Reshaping a minibinder against the toxin HicA

The surface that this binder covers on the bacterial toxin HicA is made of loops and an adjoining helix. It is rich in arginine and lysine, with polar and aromatic side chains between them.

The target sequence: MHVVARIDKTVAAMRNAPQNISYNDLHSVCVHFFGEPRQSGTSHAVFKTPWPGDPRVNIQKSKGGKAKPYQVRQVLKAIDKLNEEQT

The starting binder, 91 residues long: MSFEERIEKLFYELLEKLKGSPELYEDISDPLKLFFELLPLESMEEIALIIASSAKALIDDTEDPKYKKYLEEFYANVREIRKEAIAENAQ

Computed backbone of the complex, before any changes:
């Protein structure tokens, strides 16, 4: 299975059931689209985006190793913005 | 008042308004924690943008118009503080 195909499946799952996404899966998606985060010294992984304004991408581990749903939705908006600039 | 003191004040004022919604109160506590952690690491301009972006995500997830309006006011105020920080750094 190619890394890109796995990322696509995770993004599809994020759209379908954002409350059921693991932090590790969300982190992998963010690294794929936005690169390595700043994580030292914070409880959040903070990612850079190629635009000067909104949205920004930050994620944190929640209870049970899951991502917070509102952060999953925020990441989806950032991915959509990135894809619009490429299409 | 310093930019960090102004943003901190906005957080505490918002938390007071959100007392009726335990879920939103908890969700705002996440960005507040991040704010304090970022103070030694990032510029106030970037911190304000990160905080505003988190507020916007919560606004989009909030259906109750009273709480949505409180979040929208917070978002707008943080963005204004960021604009002032940008203007001061341009001198």
């Amino acid at each position: 299975m190619h890394v890109v195909a796995r990322i696509d499946k995770t993004v599809a799952a994020m759209r379908n059931a954002p409350q059921n996404i693991s932090y590790n899966d969300l982190h992998s998606v963010c690294v794929h689209f936005f690169g390595e985060p700043r994580q030292s010294g914070t409880s959040h992984a903070v990612f850079k985006t190629p635009w000067p304004g909104d949205p920004r991408v930050n994620i944190q581990k929640s209870k049970g190793g899951k991502a917070k749903p509102y952060q999953v939705r925020q990441v989806l908006k950032a991915i959509d913005k990135l894809n619009e600039e490429q299409t | 008042m310093s930019f960090e003191e102004r943003i901190e004040k906005l957080f505490y004022e918002l938390l007071e308004k959100l007392k009726g919604s335990p879920e939103l109160y908890e969700d705002i506590s996440d960005p507040l924690k991040l704010f304090f952690e970022l103070l030694p690491l990032e510029s106030m301009e970037e911190i304000a943008l990160i905080i505003a972006s988190s507020a916007k995500a919560l606004i989009d997830d909030t259906e109750d118009p009273k709480y949505k309006k409180y979040l929208e006011e917070f978002y707008a105020n943080v963005r204004e503080i960021r604009k002032e920080a940008i203007a001061e750094n341009a001198q």

The binder's second helix lies along the target's T42, S43, H44, Q60 and K68, while its third runs past R56, Y70, R73, Q74 and K77. All structures and effects on binding described here are computed, not measured in a laboratory. Each step makes one change to the binder and compares the result with the parent, the best design so far.

The first step changes D to A at position 61, where the aspartate rests against the target's Y70 and R73 and forms a salt bridge with the arginine. The change is computed to be neutral, and the parent stays. Alanine only grazes Y70, so the salt bridge appears dispensable.

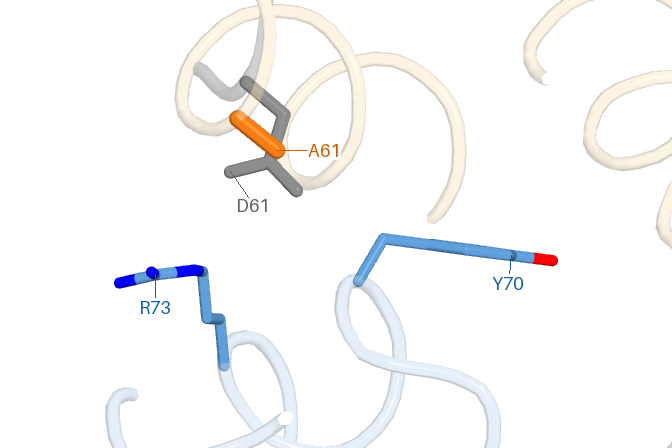
D to A at position 61 beside target Y70 and R73, with the old side chain gray, the new one orange and target residues blue. In every panel, a dashed line is a polar contact in that particular model; the discussion ignores those that don't recur across predictions.

Next comes L to Y at position 41, a leucine that brushes the target's S40 and T42. The computed effect is negligible, and leucine is kept. Tyrosine finds no stable contact, so its larger ring seems to offer the interface nothing.

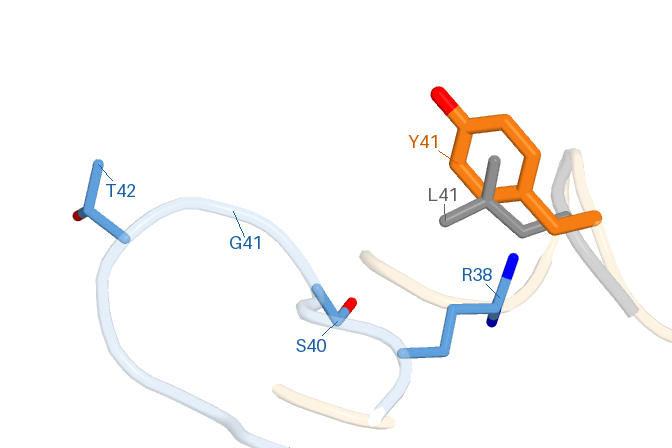
L to Y at position 41, with target R38, S40, G41 and T42.

The lysine replaced in K to F at position 33 lightly touches the target's S43. This change is also computed to be neutral and is set aside. Phenylalanine skims the target's H44, and the binder's L34 gains contact with target V46, without evident benefit.

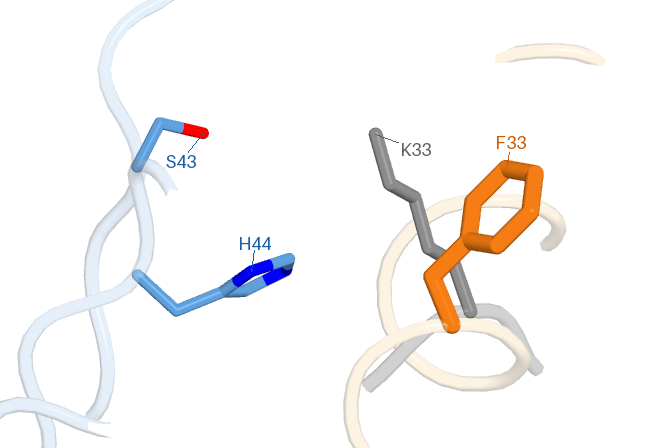
K to F at position 33, with target S43 and H44.

A to N at position 57 replaces a small side chain that sits against the target's Q74. It is computed to be unfavorable. Asparagine keeps that contact and adds a hydrogen bond to Q74, but the binder's S53 loses its own bonds to the same glutamine. The new bond probably displaces a better arrangement.

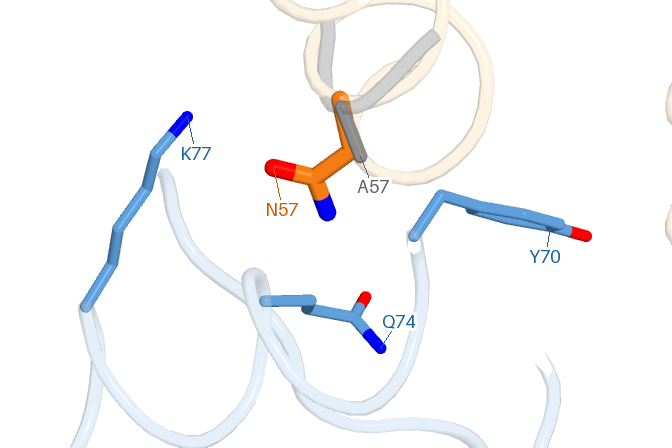
A to N at position 57, with target Y70, Q74 and K77.

D to E at position 61 returns to the aspartate that meets the target's Y70 and R73. Predicted binding hardly moves, and the parent stands. Glutamate reproduces the packing and the salt bridge. Together with alanine, it suggests a position tolerant of both length and loss of charge.

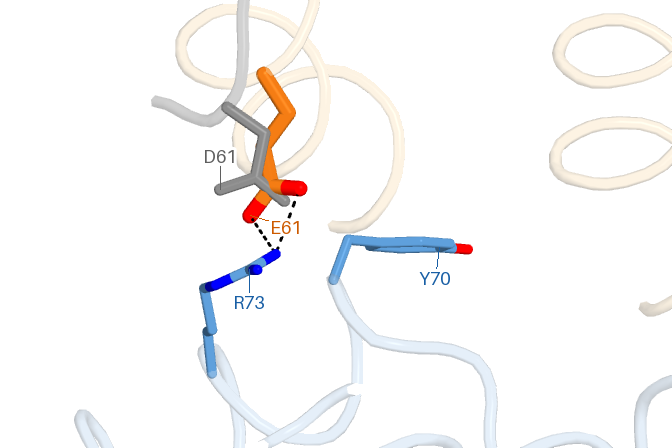
D to E at position 61, with target Y70 and R73.

In D to P at position 27, the outgoing aspartate pairs with the target's K68 and leans on Y70. The result is computed to be unfavorable. The binder can no longer be placed with confidence, so the new contacts are unknown. Proline cannot bond to the lysine and may also strain the helix.

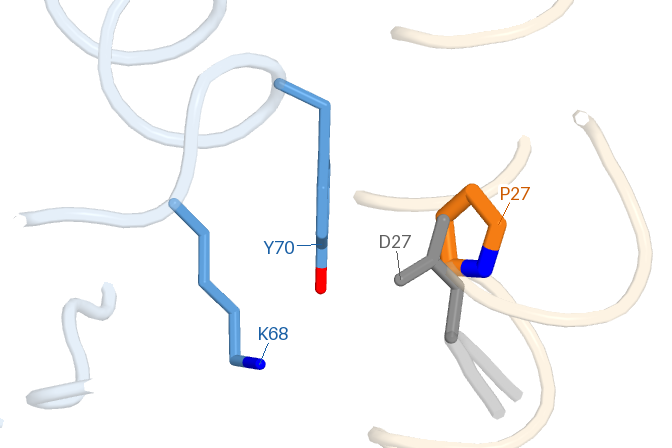
D to P at position 27, with target K68 and Y70.

D to A at position 27 removes the same partner of target K68 and Y70. This too is computed to be unfavorable, again with an uncertain placement. Because alanine suits helices well, the likelier common cause is the loss of a polar group able to reach K68.

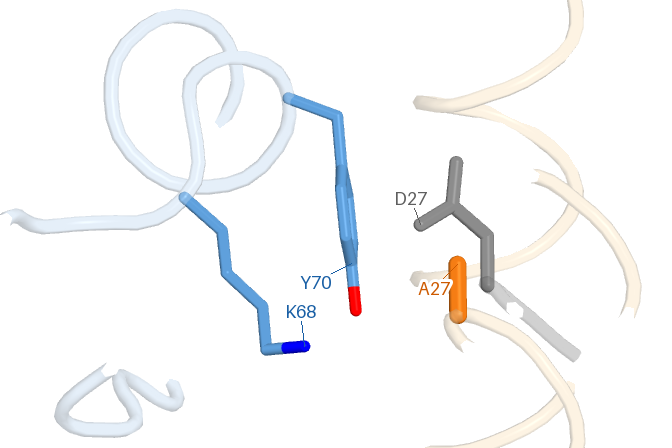
D to A at position 27, with target K68 and Y70.

The following step is P to L at position 31, where a proline in the second helix makes only glancing contact with the target's Y70. The change is computed to be strongly favorable, and this design becomes the parent. Leucine has no lasting contact with the target, so contacts do not explain the gain. Proline lacks the backbone NH used in helical hydrogen bonds, and replacing it may steady the helix that presents the binder's D27, D30 and L34.

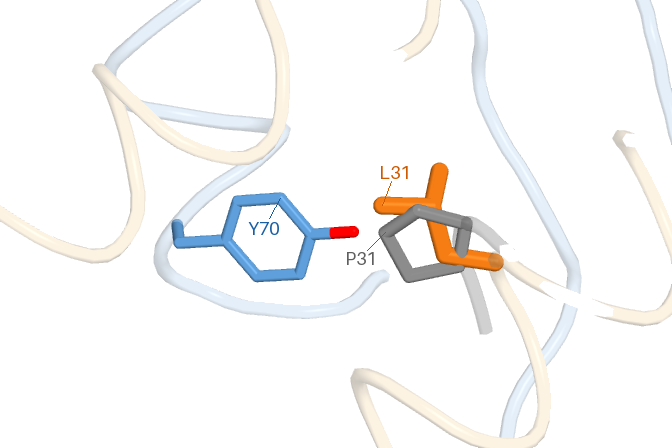
P to L at position 31, with target Y70.

In this parent, S to Q at position 54 lengthens a serine that hydrogen bonds to the target's N58. The longer residue is computed to be unfavorable. Glutamine lies against N58 and bonds to target Q74 instead. Serine's short reach probably fits this space better.

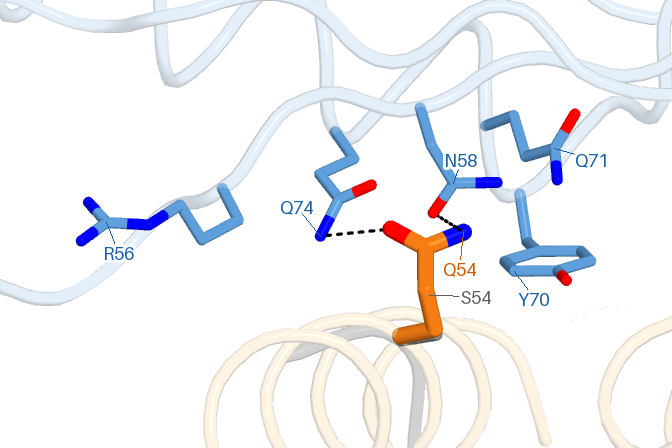
S to Q at position 54, with target R56, N58, Y70, Q71 and Q74.

E to A at position 46 replaces a glutamate that forms salt bridges with the target's R38 and R56. Here the computed effect is strongly unfavorable. Alanine makes no steady contact, and hydrogen bonds from binder S53 to target Q74 and from binder S54 to target N58 also disappear. The glutamate seems to hold the third helix in position by its grip on the arginines.

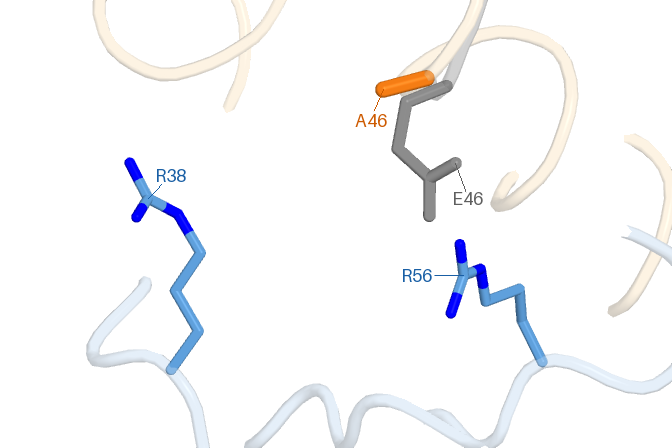
E to A at position 46, with target R38 and R56.

The leucine in L to F at position 49 nestles against the target's G53 and R56. Replacing it is computed to be highly unfavorable. Phenylalanine keeps those contacts and reaches target D54, while the binder's distant D30 trades its packing on target Q60 for a backbone hydrogen bond. The rigid ring may be shifting the whole binder, a reminder that touching more need not mean fitting better.

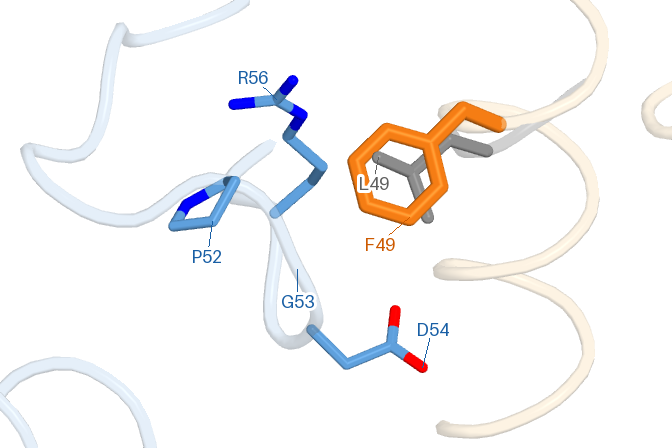
L to F at position 49, with target P52, G53, D54 and R56.

L to R at position 49 puts a charge in place of that leucine beside target G53 and R56. It is computed to be unfavorable, though less so than phenylalanine. Arginine lies against R56, bringing positive charges together. The binder's D30 rearranges as before, and its L34 now touches target Q60. Repulsion probably contributes, but both variants point to a space suited to leucine's size and shape.

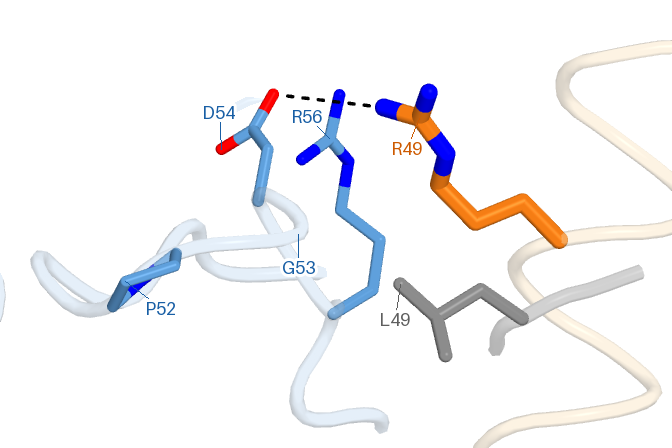
L to R at position 49, with target P52, G53, D54 and R56.

With L to Y at position 34, the step alters a leucine seated on the target's H44 and N58. The computation finds it strongly unfavorable. Tyrosine keeps only H44, the binder's I50 moves from target R56 to V46, and binder S53 loses a bond to target Q74. The ring appears too bulky to let the neighboring helix settle.

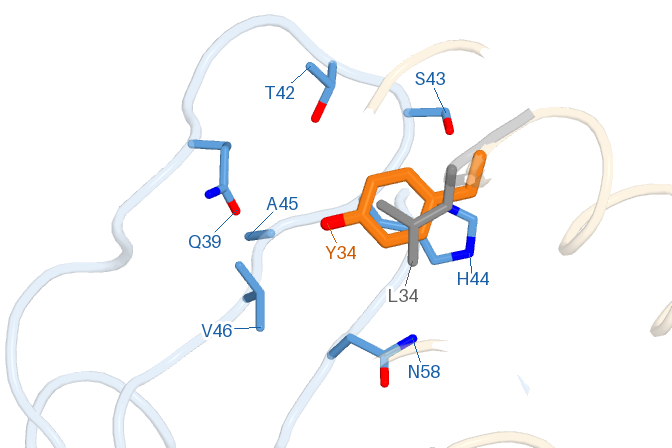
L to Y at position 34, with target Q39, T42, S43, H44, V46 and N58.

E to L at position 46 revisits the partner of target R38 and R56. A strongly unfavorable effect is computed. Leucine just reaches R56, binder I50 comes off that arginine, and binder S53 again loses a bond to target Q74. Nonpolar bulk apparently cannot substitute for negative charge.

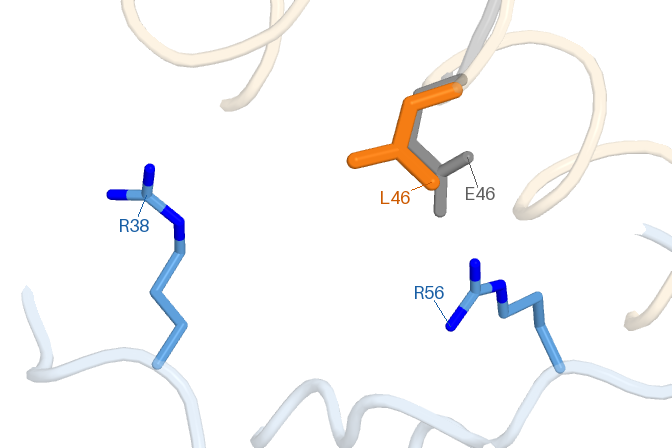
E to L at position 46, with target R38 and R56.

D to F at position 60 exchanges an aspartate that forms a salt bridge with the target's K77. The exchange is computed to be neutral and is not carried forward. Phenylalanine rests on the lysine, and a salt bridge appears between binder K56 and target D54. These contacts may offset the lost one, or the site may simply matter little.

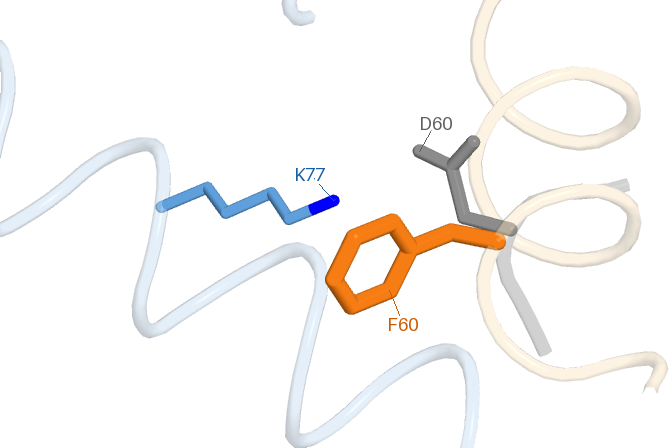
D to F at position 60, with target K77.

E to K at position 46 reverses the charge facing target R38 and R56. The reversal is computed to be unfavorable. Lysine holds no target contact, and binder I50 loses its packing on R56. All three replacements fit a need for an acid here, although the contacts do not explain why lysine costs less than alanine or leucine.

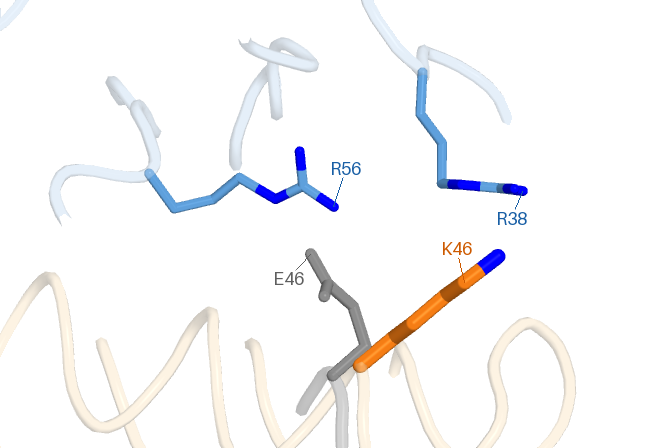
E to K at position 46, with target R38 and R56.

S to K at position 54 again replaces the serine bonded to target N58. This one is computed to be very unfavorable. Lysine lies along N58 and bonds to its backbone, but the binder's L34 loses touch with that residue. As with glutamine, length is the likely problem, perhaps worsened by a positive charge on a basic surface.

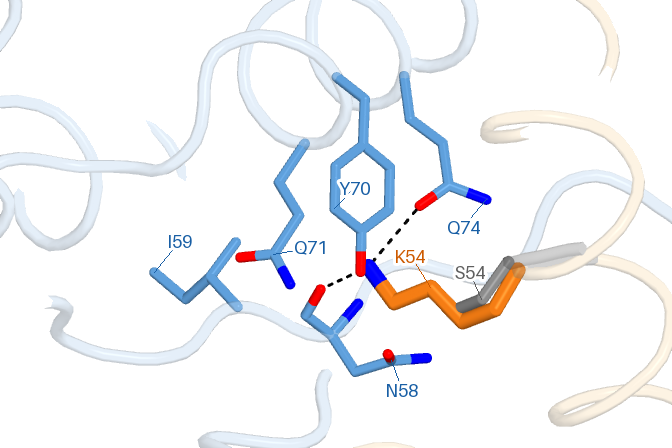
S to K at position 54, with target N58, I59, Y70, Q71 and Q74.

M to P at position 1 alters the binder's first residue, which has no regular contact with the target. The outcome is computed to be strongly unfavorable, and no reliable placement of the binder emerges. Nothing in the contacts accounts for this, and it may reflect a fragile prediction more than chemistry.

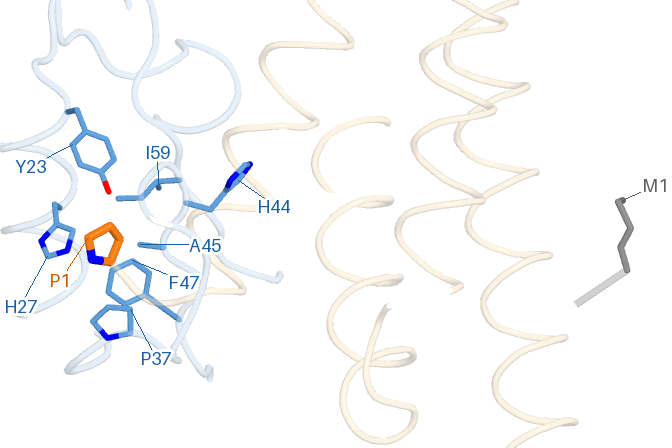
M to P at position 1, laid onto the parent's pose, with target Y23, H27, P37, H44, A45, F47 and I59.

D to N at position 27 swaps acid for amide in the residue that pairs with target K68 and lies on Y70. The swap is computed to be favorable, and it becomes the parent. Asparagine keeps the Y70 contact and hydrogen bonds to K68, while the binder's E26 gains a salt bridge with that lysine. Read alongside proline and alanine, this suggests that the position needs a polar group, while neighbors can supply the charge.

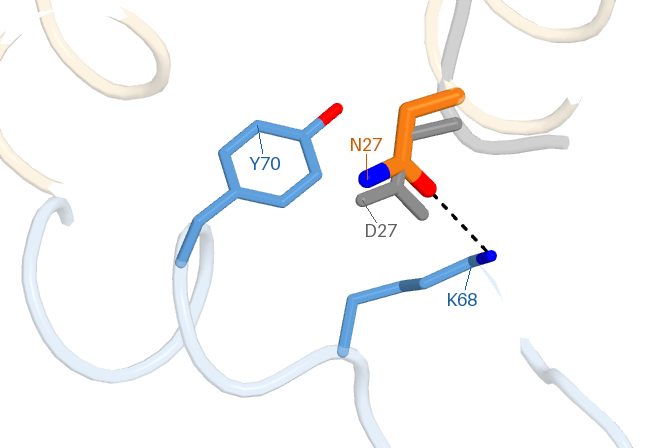
D to N at position 27, with target K68 and Y70.

The best design carries P to L at position 31 and D to N at position 27. It is computed to be far more favorable than the start, and its interface is predicted with confidence.

Its sequence: MSFEERIEKLFYELLEKLKGSPELYENISDLLKLFFELLPLESMEEIALIIASSAKALIDDTEDPKYKKYLEEFYANVREIRKEAIAENAQ

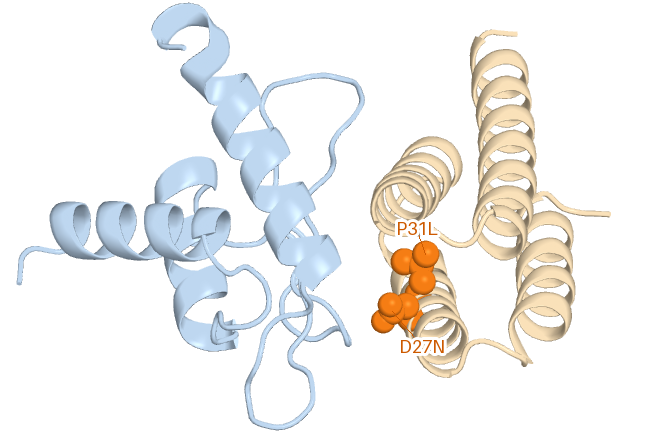
The final complex, with the target pale blue, the binder pale orange and the changed side chains as orange spheres.

The predictions favor a binder that meets the target's R38 and R56 with glutamate at position 46, and its K68 with asparagine at 27 flanked by the acids E26 and D30. They favor leucine at 34 against target H44 and N58, leucine at 49 against target G53 and R56, and leucine over proline at 31, probably for the helix's sake. Near target N58 and Q74, small residues fare best: serine at 54 and alanine at 57, which leave the binder's S53 bonded to Q74.

Positions 33, 41, 60 and 61 tolerate the changes tried, so the salt bridges to target R73 and K77 each appear optional. The predictions argue against aromatic rings at 34 and 49, longer side chains at 54 and 57, positive charge at 46, 49 and 54, and nonpolar residues at 27 and 46. Proline at position 1 is also disfavored, for no clear reason.